Interviewer: What is the target?

Designer: It is a secreted protein from Micromonosporaceae bacteria, or possibly one domain of it. The binder is a 119-residue nanobody. Structures and outcomes here are all computed, so "better" and "worse" reflect predictions about the interface, not measured binding.

Interviewer: The target's sequence is: MSGMRRLAYAAATTLLALGGTAIATTPAQAAPPGCWYGDGHYQQAGGFITGYRYWFCEDGNDIPLSVSVQRYLSPGVYETVASGSGEATYYCGGTAYNVYRTTGTSDFAILCS

The starting nanobody, numbered sequentially along its chain, is: QVQLAETGGGLVQPGGARTLSCAASESIKKFFALGWYRQAPGKPRELVAEISKIGTERYGDSLKGRFTISRDNAANTVNLQMNNLAPEDTALYYCNAERYLRGEWYDYWGQGTQVTVSS

This is the structural model for those sequences.
């Protein structure tokens, strides 16, 4: 399989698929012609977490969408730690395990505090 | 078919510098991410540097500060500046591009350019 693969877990050993709810993602509007919705995240343990969210367009003139990085605090409770247009990046202050999500994605665990 | 062509490899003295360049057969604005990976014999391919569509840079462990990635939209290239090279930097360096098209992700790879740091 060859696709967008984020290599952010350089030193991290554990990808825990914690139970969590993806933020609802696809915009209600129809896709612009020649464009497709996409979201995701990439990260480096102890470094950063970046979420991205776009209408990706065949001509390369992608349309950025609002996106946030959220830290899980407790069931049903998240705090926004970064937001942006097209991309949002949270820079880690330390290496404690936490659970995050980005707009459109499921929860993931990472050494990032 | 997207084609990526690396140039700039060769033999270099320890402590030296070298710039690698990757030219793309399509406009580089169409790629979500462009980057450089390297593979030394007997080792897995590893990230060297990556630059996203909006300019976010990532580097392999311990390479930040010595290696710098940049994109040049006018020349349609992505470039890797390598400074203070050491024998452990000897590897085949590959250009990579990632594109989201029609709901799917695609990876494209160059053939690689050899960098050899002599002792």
């Amino acid at each position: 399989m060859s696709g967008m693969r984020r290599l952010a877990y350089a030193a991290a050993t554990t990808l825990l698929a914690l139970g969590g709810t993806a933020i609802a993602t696809t915009p209600a509007q129809a896709a612009p012609p020649g464009c497709w919705y996409g979201d995701g995240h990439y990260q480096q343990a102890g470094g950063f977490i970046t979420g991205y969210r776009y209408w990706f367009c065949e001509d390369g003139n992608d349309i950025p969408l609002s996106v946030s990085v959220q830290r899980y605090l407790s069931p049903g409770v998240y705090e926004t730690v970064a937001s942006g247009s097209g991309e949002a990046t949270y820079y880690c202050g330390g290496t404690a395990y936490n659970v995050y999500r980005t707009t459109g994605t499921s929860d993931f665990a990472i050494l990032c505090s | 078919q997207v084609q990526l062509a690396e140039t700039g490899g060769g033999l270099v003295q320890p402590g030296g510098a070298r710039t690698l360049s990757c030219a793309a057969s399509e406009s580089i604005k169409k790629f979500f991410a462009l980057g450089w990976y390297r593979q030394a014999p007997g080792k897995p391919r590893e990230l060297v540097a990556e630059i996203s569509k909006i300019g976010t840079e990532r580097y392999g462990d311990s390479l930040k500060g010595r290696f710098t990635i940049s994109r040049d939209n006018a020349a349609n290239t992505v470039n890797l500046q390598m400074n203070n090279l050491a024998p452990e930097d000897t590897a085949l360096y590959y250009c990579n591009a990632e594109r989201y098209l029609r709901g799917e992700w695609y990876d494209y790879w160059g053939q690689g350019t050899q960098v050899t740091v002599s002792s």

Where does it sit?

Designer: Its binding loops, the CDRs, cover a strand surface rich in aromatics, including the target's W36, Y42, Y52 and F56. Around these lie the target's acidic E58, D59, D62 and E87, and a basic helical stretch near its N-terminus.

Interviewer: What do K29L in CDR1 and R102W in CDR3 do in the first trial?

Designer: Predicted affinity falls sharply, and no reliable pose emerges. In the template, meaning the best design so far, K29 hydrogen-bonds to the target's N61, while R102 lies against its W36 and forms a salt bridge with its E58. Both substitutions remove positive charge near an acidic loop, a possible cause.

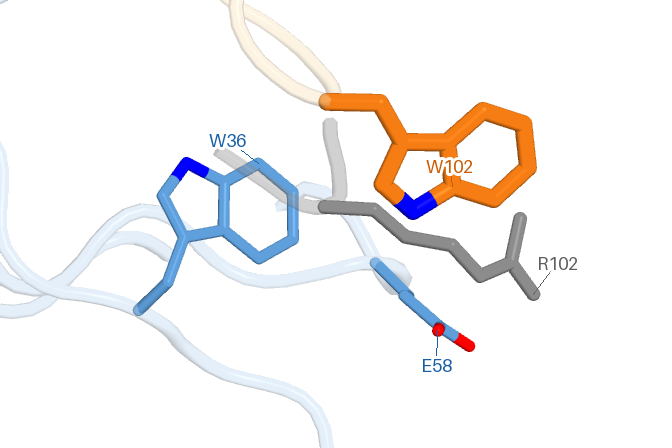
R102W near W36 and E58, with the old side chain gray, the new one orange and target residues blue. Dashes in these pictures mark polar contacts in a single prediction; the text goes by what most predictions agree on, which may be fewer bonds.

Interviewer: How about E50D in CDR2, with Y100Q, G103N and W105F in CDR3?

Designer: That is a poorer predicted binder, in a shifted pose. D50 keeps the salt bridge to the target's R6, and position 103 remains marginal. But Q100 loses the target's W36, Y37 and G38, retaining only F56, and F105 keeps its Y52 but loses F56. Reduced aromatic coverage plausibly outweighs the new contacts in CDR2.

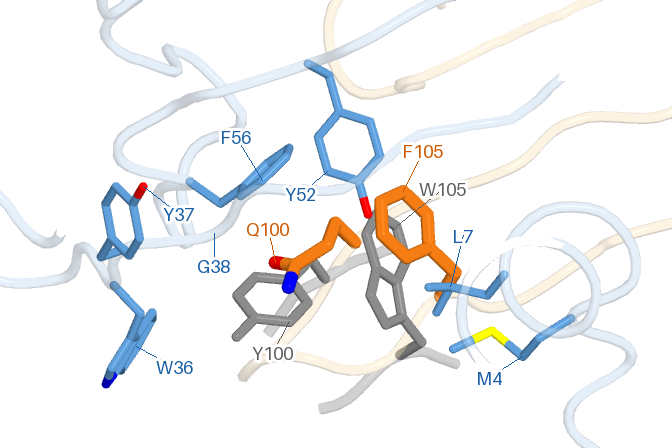
W105F and Y100Q with the target's W36, Y37, G38, Y52 and F56.

Interviewer: And R99Q with R102Y, both in CDR3?

Designer: The pair is expected to hurt. R99 hydrogen-bonds to the backbone of the target's E58, whereas the shorter Q99 finds no lasting partner. Y102 still meets the target's W36, but trades the E58 salt bridge for a hydrogen bond. Either loss could matter.

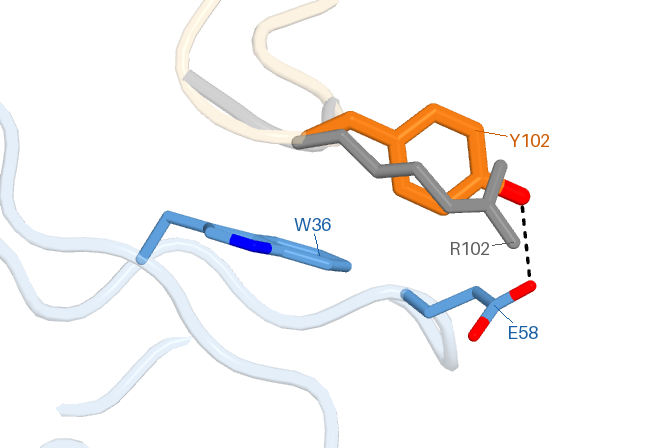
R102Y beside the target's W36 and E58.

Interviewer: What happens with K30Q in CDR1 and G103A in CDR3?

Designer: They are computed to be highly unfavorable, leaving no dependable pose. K30 rests against the target's D59, and G103 only grazes its W36. Alanine might restrict a loop shape that glycine allows, but these light contacts don't explain so large a drop.

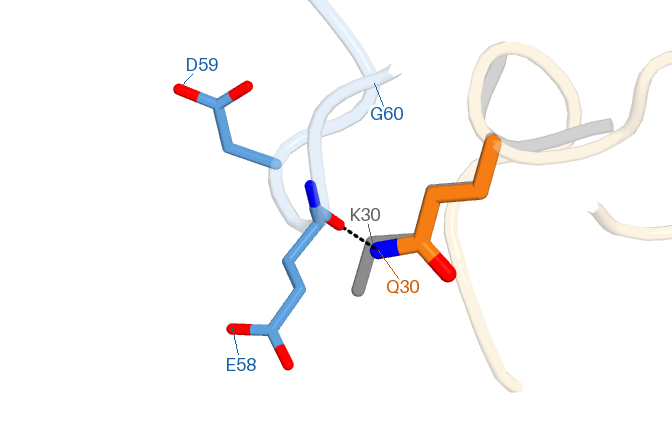
K30Q near the target's E58, D59 and G60.

Interviewer: Next are K30H, R102D, W105L and D107N.

Designer: This design ranks far worse, and the binder cannot be placed with confidence. R102D puts a negative charge where the target's E58 had a positive partner, and W105L removes the ring covering its Y52 and F56. The contacts of K30 with the target's D59 and of D107 with its G3 are also at stake, so blame cannot be assigned.

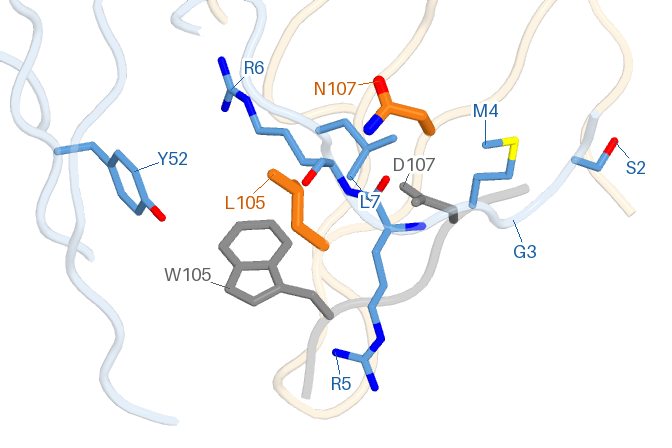
W105L and D107N near the target's G3, R5, R6 and Y52.

Interviewer: What about Y100L and L101M in CDR3?

Designer: Predicted affinity falls. Like glutamine earlier, L100 touches only the target's F56, giving up W36, G38 and the hydrogen bond to Y37's backbone. M101 keeps the target's W36 but loses its E58. Hydrophobicity alone seems insufficient at 100, where a flat ring reaches further.

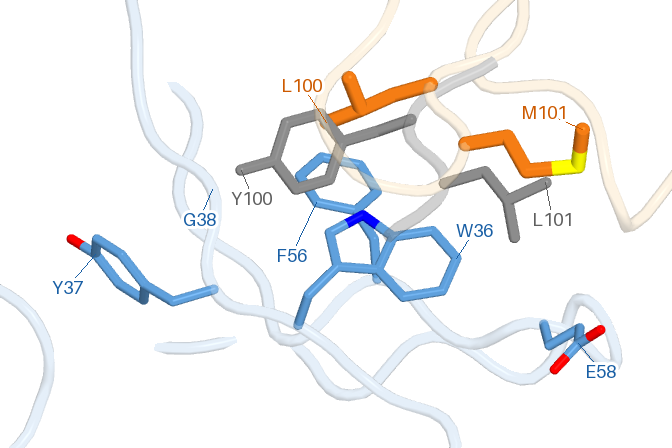
Y100L and L101M with the target's W36, Y37, F56 and E58.

Interviewer: And T56E in CDR2 with L101I?

Designer: That is a better predicted binder, and it becomes the template. The substituted residues don't explain why: E56 loses threonine's contact with the target's Y42 and hydrogen bond to its E87, while I101 keeps only its W36. The benefit may lie elsewhere, as the binder's K29, F32 and K53 newly touch the target's G60, E87 and Y54, respectively, though Y100 lets go of the target's Y37.

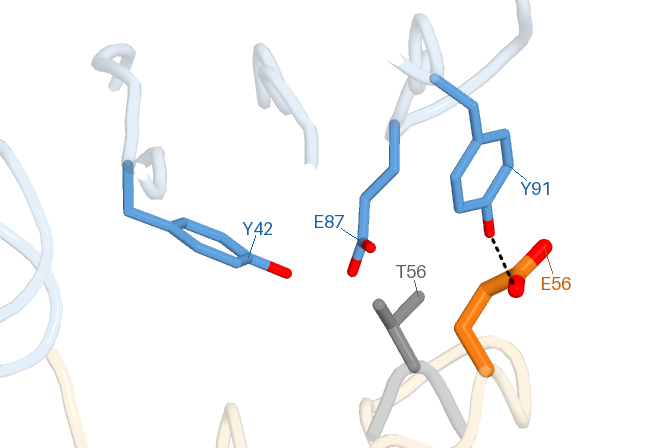
T56E near the target's Y42, E87 and Y91.

Interviewer: How do S52T, I54V, N96L and I101D fare?

Designer: Together they rank worse. In CDR2, position 52 goes from brushing the target's E87 to touching its M4, and V54 stays against E87. In CDR3, L96 merely skims the target's N-terminus. D101 still meets the target's W36, but a carboxylate is a poor partner for that ring, which may account for the decline.

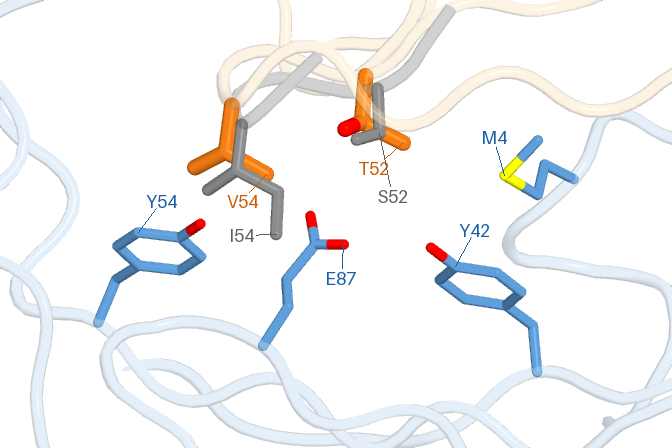
I54V and S52T with the target's M4, Y42, Y54 and E87.

Interviewer: What of A33T in CDR1 and R58F in CDR2?

Designer: Predicted affinity is essentially unchanged, so the template stays. The pose shifts: T33 reaches the target's M4, and F58 leaves its F48 for M4 and Q44. Meanwhile the binder's F32 loses the target's E87, and W105 loses its Y52. Gains and losses appear to cancel.

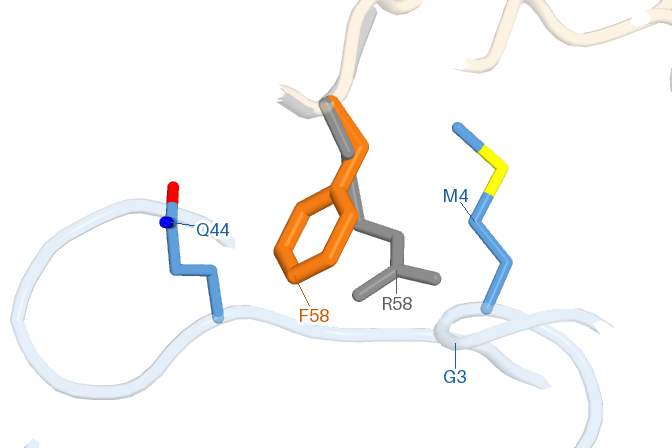
R58F near the target's G3, M4 and Q44, with the old binder laid onto the new pose.

Interviewer: Then come K30L, I54Q, R58K and R102K.

Designer: Predicted affinity rises, and all four carry forward. Q54 still lies against the target's E87, but its amide adds hydrogen bonds to the target's Y54 and S85 backbone, which isoleucine cannot make. K58 keeps the target's F48 and hydrogen-bonds to its Y42 and T50. The binder's framework D61 also bonds to the target's Q44.

L30 keeps the target's D59, and K102 keeps its W36 without the E58 salt bridge, so that bridge looks dispensable. The new polar contacts are a likely source of the gain, though no substitution is isolated.

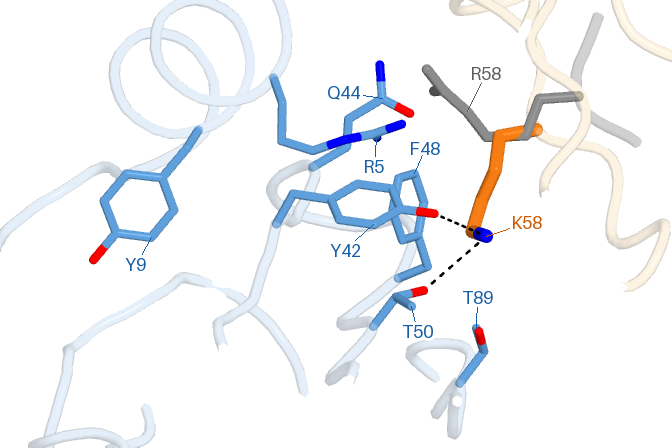
R58K with the target's Y42, Q44, F48 and T50.

Interviewer: What follows from L30S and R99G?

Designer: They are expected to hurt badly. S30 no longer reaches the target's D59, and G99 lacks the side chain that bonded to its E58 backbone. The pose moves, and the binder's K58 and D61 lose their bonds to the target's T50 and Q44. Long side chains here may hold the binder against the acidic loop.

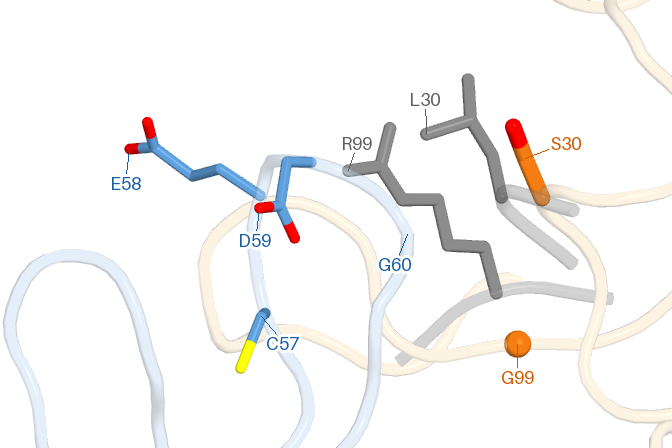
L30S and R99G near the target's E58, D59 and G60.

Interviewer: And S52T with E56T, which restores the original threonine?

Designer: This is computed to be favorable and becomes the template. By now E56 hydrogen-bonds to the target's T89 and Y91, but sits near the like charge of its E87. T56 bonds to E87 instead, probably relieving repulsion. T52 keeps the bond serine now makes to that glutamate and adds packing. Both residues also appear in poorer designs, so context seems to matter.

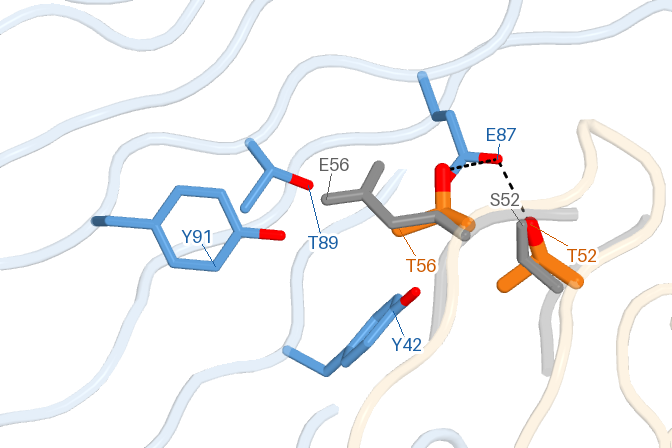
E56T and S52T with the target's Y42, E87, T89 and Y91.

Interviewer: What do Y100F and I101L change?

Designer: The design ranks about level, and neither is kept. F100 covers the target's W36, G38 and F56 as tyrosine does, adding Y37 but losing a backbone hydrogen bond to W36. L101 touches the target's E58 as well as W36. The ring at 100 seems to matter more than its hydroxyl.

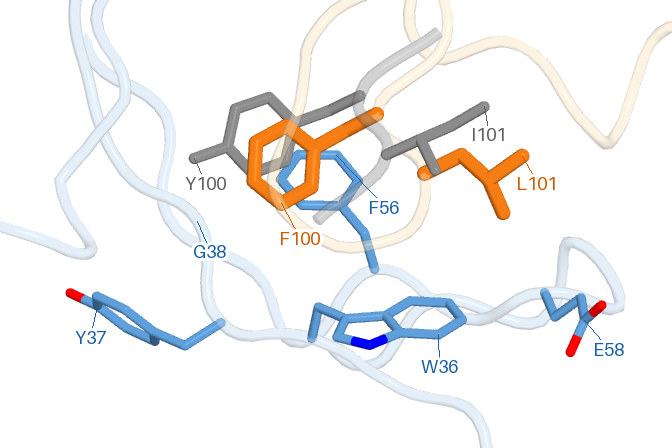
Y100F and I101L with the target's W36, Y37, F56 and E58.

Interviewer: How about Q54F in CDR2 and E98A in CDR3?

Designer: That gives a much poorer predicted binder. F54 touches the target's Y54 and E87 but cannot form glutamine's hydrogen bonds. A98 loses the salt bridge that E98 makes with the target's R5 in this template. As the pose shifts, the binder's E50 loses R5 too, and a new bridge from its E104 apparently fails to compensate.

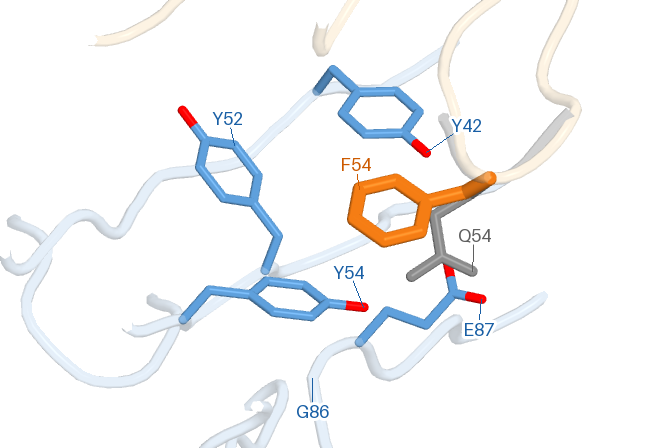
Q54F near the target's Y54, G86 and E87, with the old binder laid onto the new pose.

Interviewer: And T52Q with K53N in CDR2?

Designer: Predicted affinity falls steeply, with no trustworthy pose. T52 fits against the target's E87, where glutamine may be too long. K53 forms a salt bridge with the target's D62 and bonds to its G60 backbone, and asparagine has neither that charge nor that reach.

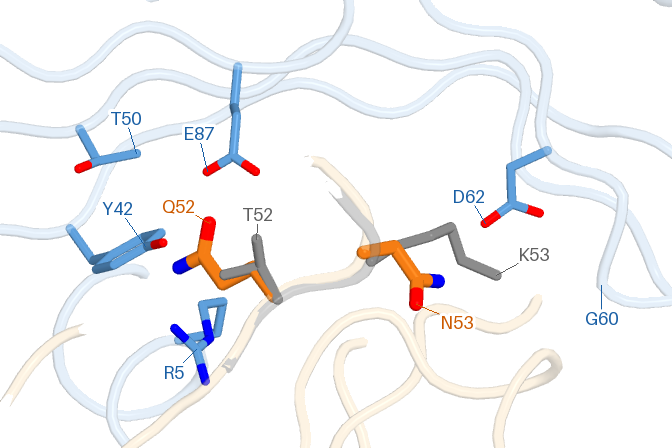
K53N and T52Q near the target's G60, D62 and E87, with the variant laid onto the earlier design's pose.

Interviewer: What about Q54Y, T56V, Y100I and I101V?

Designer: The set ranks far worse and settles into no convincing pose. Valine lacks the hydroxyl that T56 offers the target's E87, and Y54 replaces the binder's hydrogen-bonding amide with a bulky ring. Positions 100 and 101 both shrink beside the target's W36. Any of these could contribute.

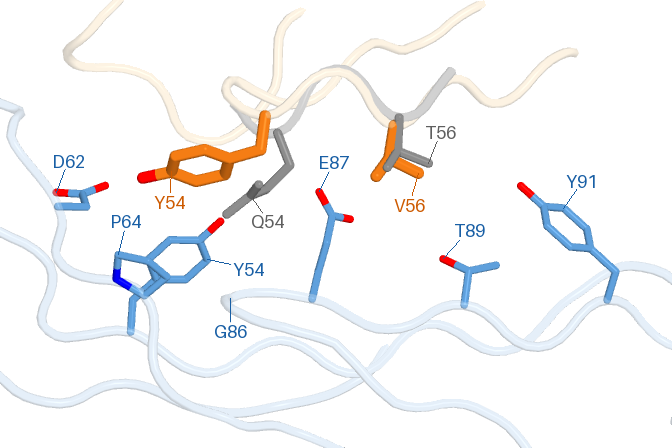
Q54Y and T56V near the target's Y54, E87 and T89, with the variant laid onto the earlier design's pose.

Interviewer: How does F32Y in CDR1 do alongside Y100F?

Designer: The pair is computed to be roughly neutral, so the template stands. Y32 keeps the target's R5, Y42, Y54 and F56, losing its Y52 but hydrogen-bonding to its E87. F100 retains tyrosine's contacts and adds the target's Y9. Either ring appears acceptable at both positions.

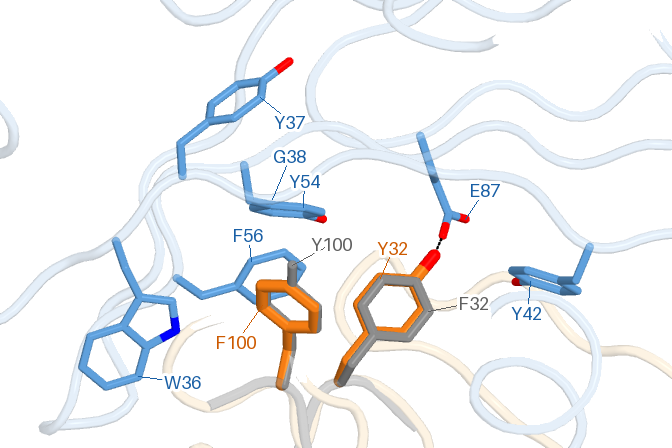
F32Y and Y100F with the target's W36, Y42, Y54, F56 and E87.

Interviewer: And F32D with D107Y?

Designer: They are computed to be strongly unfavorable, and the pose becomes uncertain. F32 nestles among the target's aromatics, where burying aspartate would probably be costly. D107 now forms a salt bridge with the target's R6, which tyrosine cannot replace.

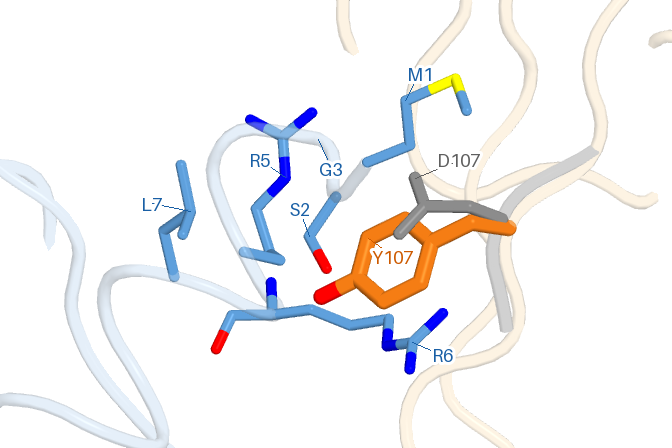
D107Y near the target's S2, R5 and R6, with the variant laid onto the earlier design's pose.

Interviewer: What if F32D and D107Y come with E50V and Y100L?

Designer: That too is a far poorer predicted binder, without a credible pose. The additions remove the acid paired with the target's R5 and the ring against its W36. Since the first pair already loses the pose, this says little about them.

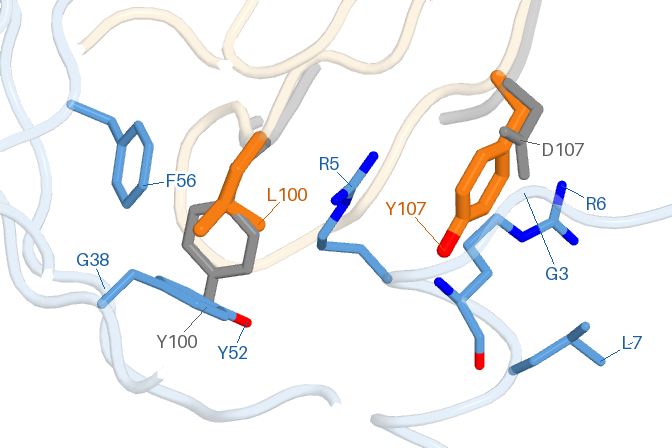
D107Y and Y100L near the target's R5, R6, G38 and F56, with the variant laid onto the earlier design's pose.

Interviewer: Which design comes out best overall?

Designer: The template from the S52T and E56T trial. It carries K30L, S52T, I54Q, R58K, L101I and R102K, ranks far better than the start, and has a confidently predicted interface.

Its sequence is: QVQLAETGGGLVQPGGARTLSCAASESIKLFFALGWYRQAPGKPRELVAEITKQGTEKYGDSLKGRFTISRDNAANTVNLQMNNLAPEDTALYYCNAERYIKGEWYDYWGQGTQVTVSS

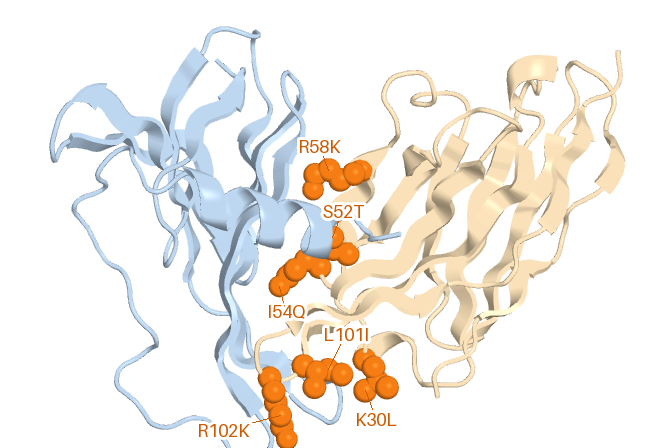
The final complex, with the target pale blue, the binder pale orange and side chains that differ from the start as orange spheres.

Interviewer: So what does this target want from a binder?

Designer: Because substitutions came in groups, single-position preferences are inferences. The predictions favor aromatics at binder positions 32, 100 and 105 over the target's aromatic surface, with leucine or isoleucine at 101 against its W36. They favor polar CDR2 residues: threonines at 52 and 56 for the target's E87, glutamine at 54 for its Y54 and S85, and lysine at 58 for its Y42 and T50.

The binder's K53 and R99 suit the target's acidic loop, supported by K29 and a long side chain at 30, while its E50, E98 and D107 complement the target's R5 and R6. The predictions discourage removing those charges, putting aspartate against the aromatic surface, replacing the ring at 100 with a non-aromatic side chain, or placing a bulky ring at 54.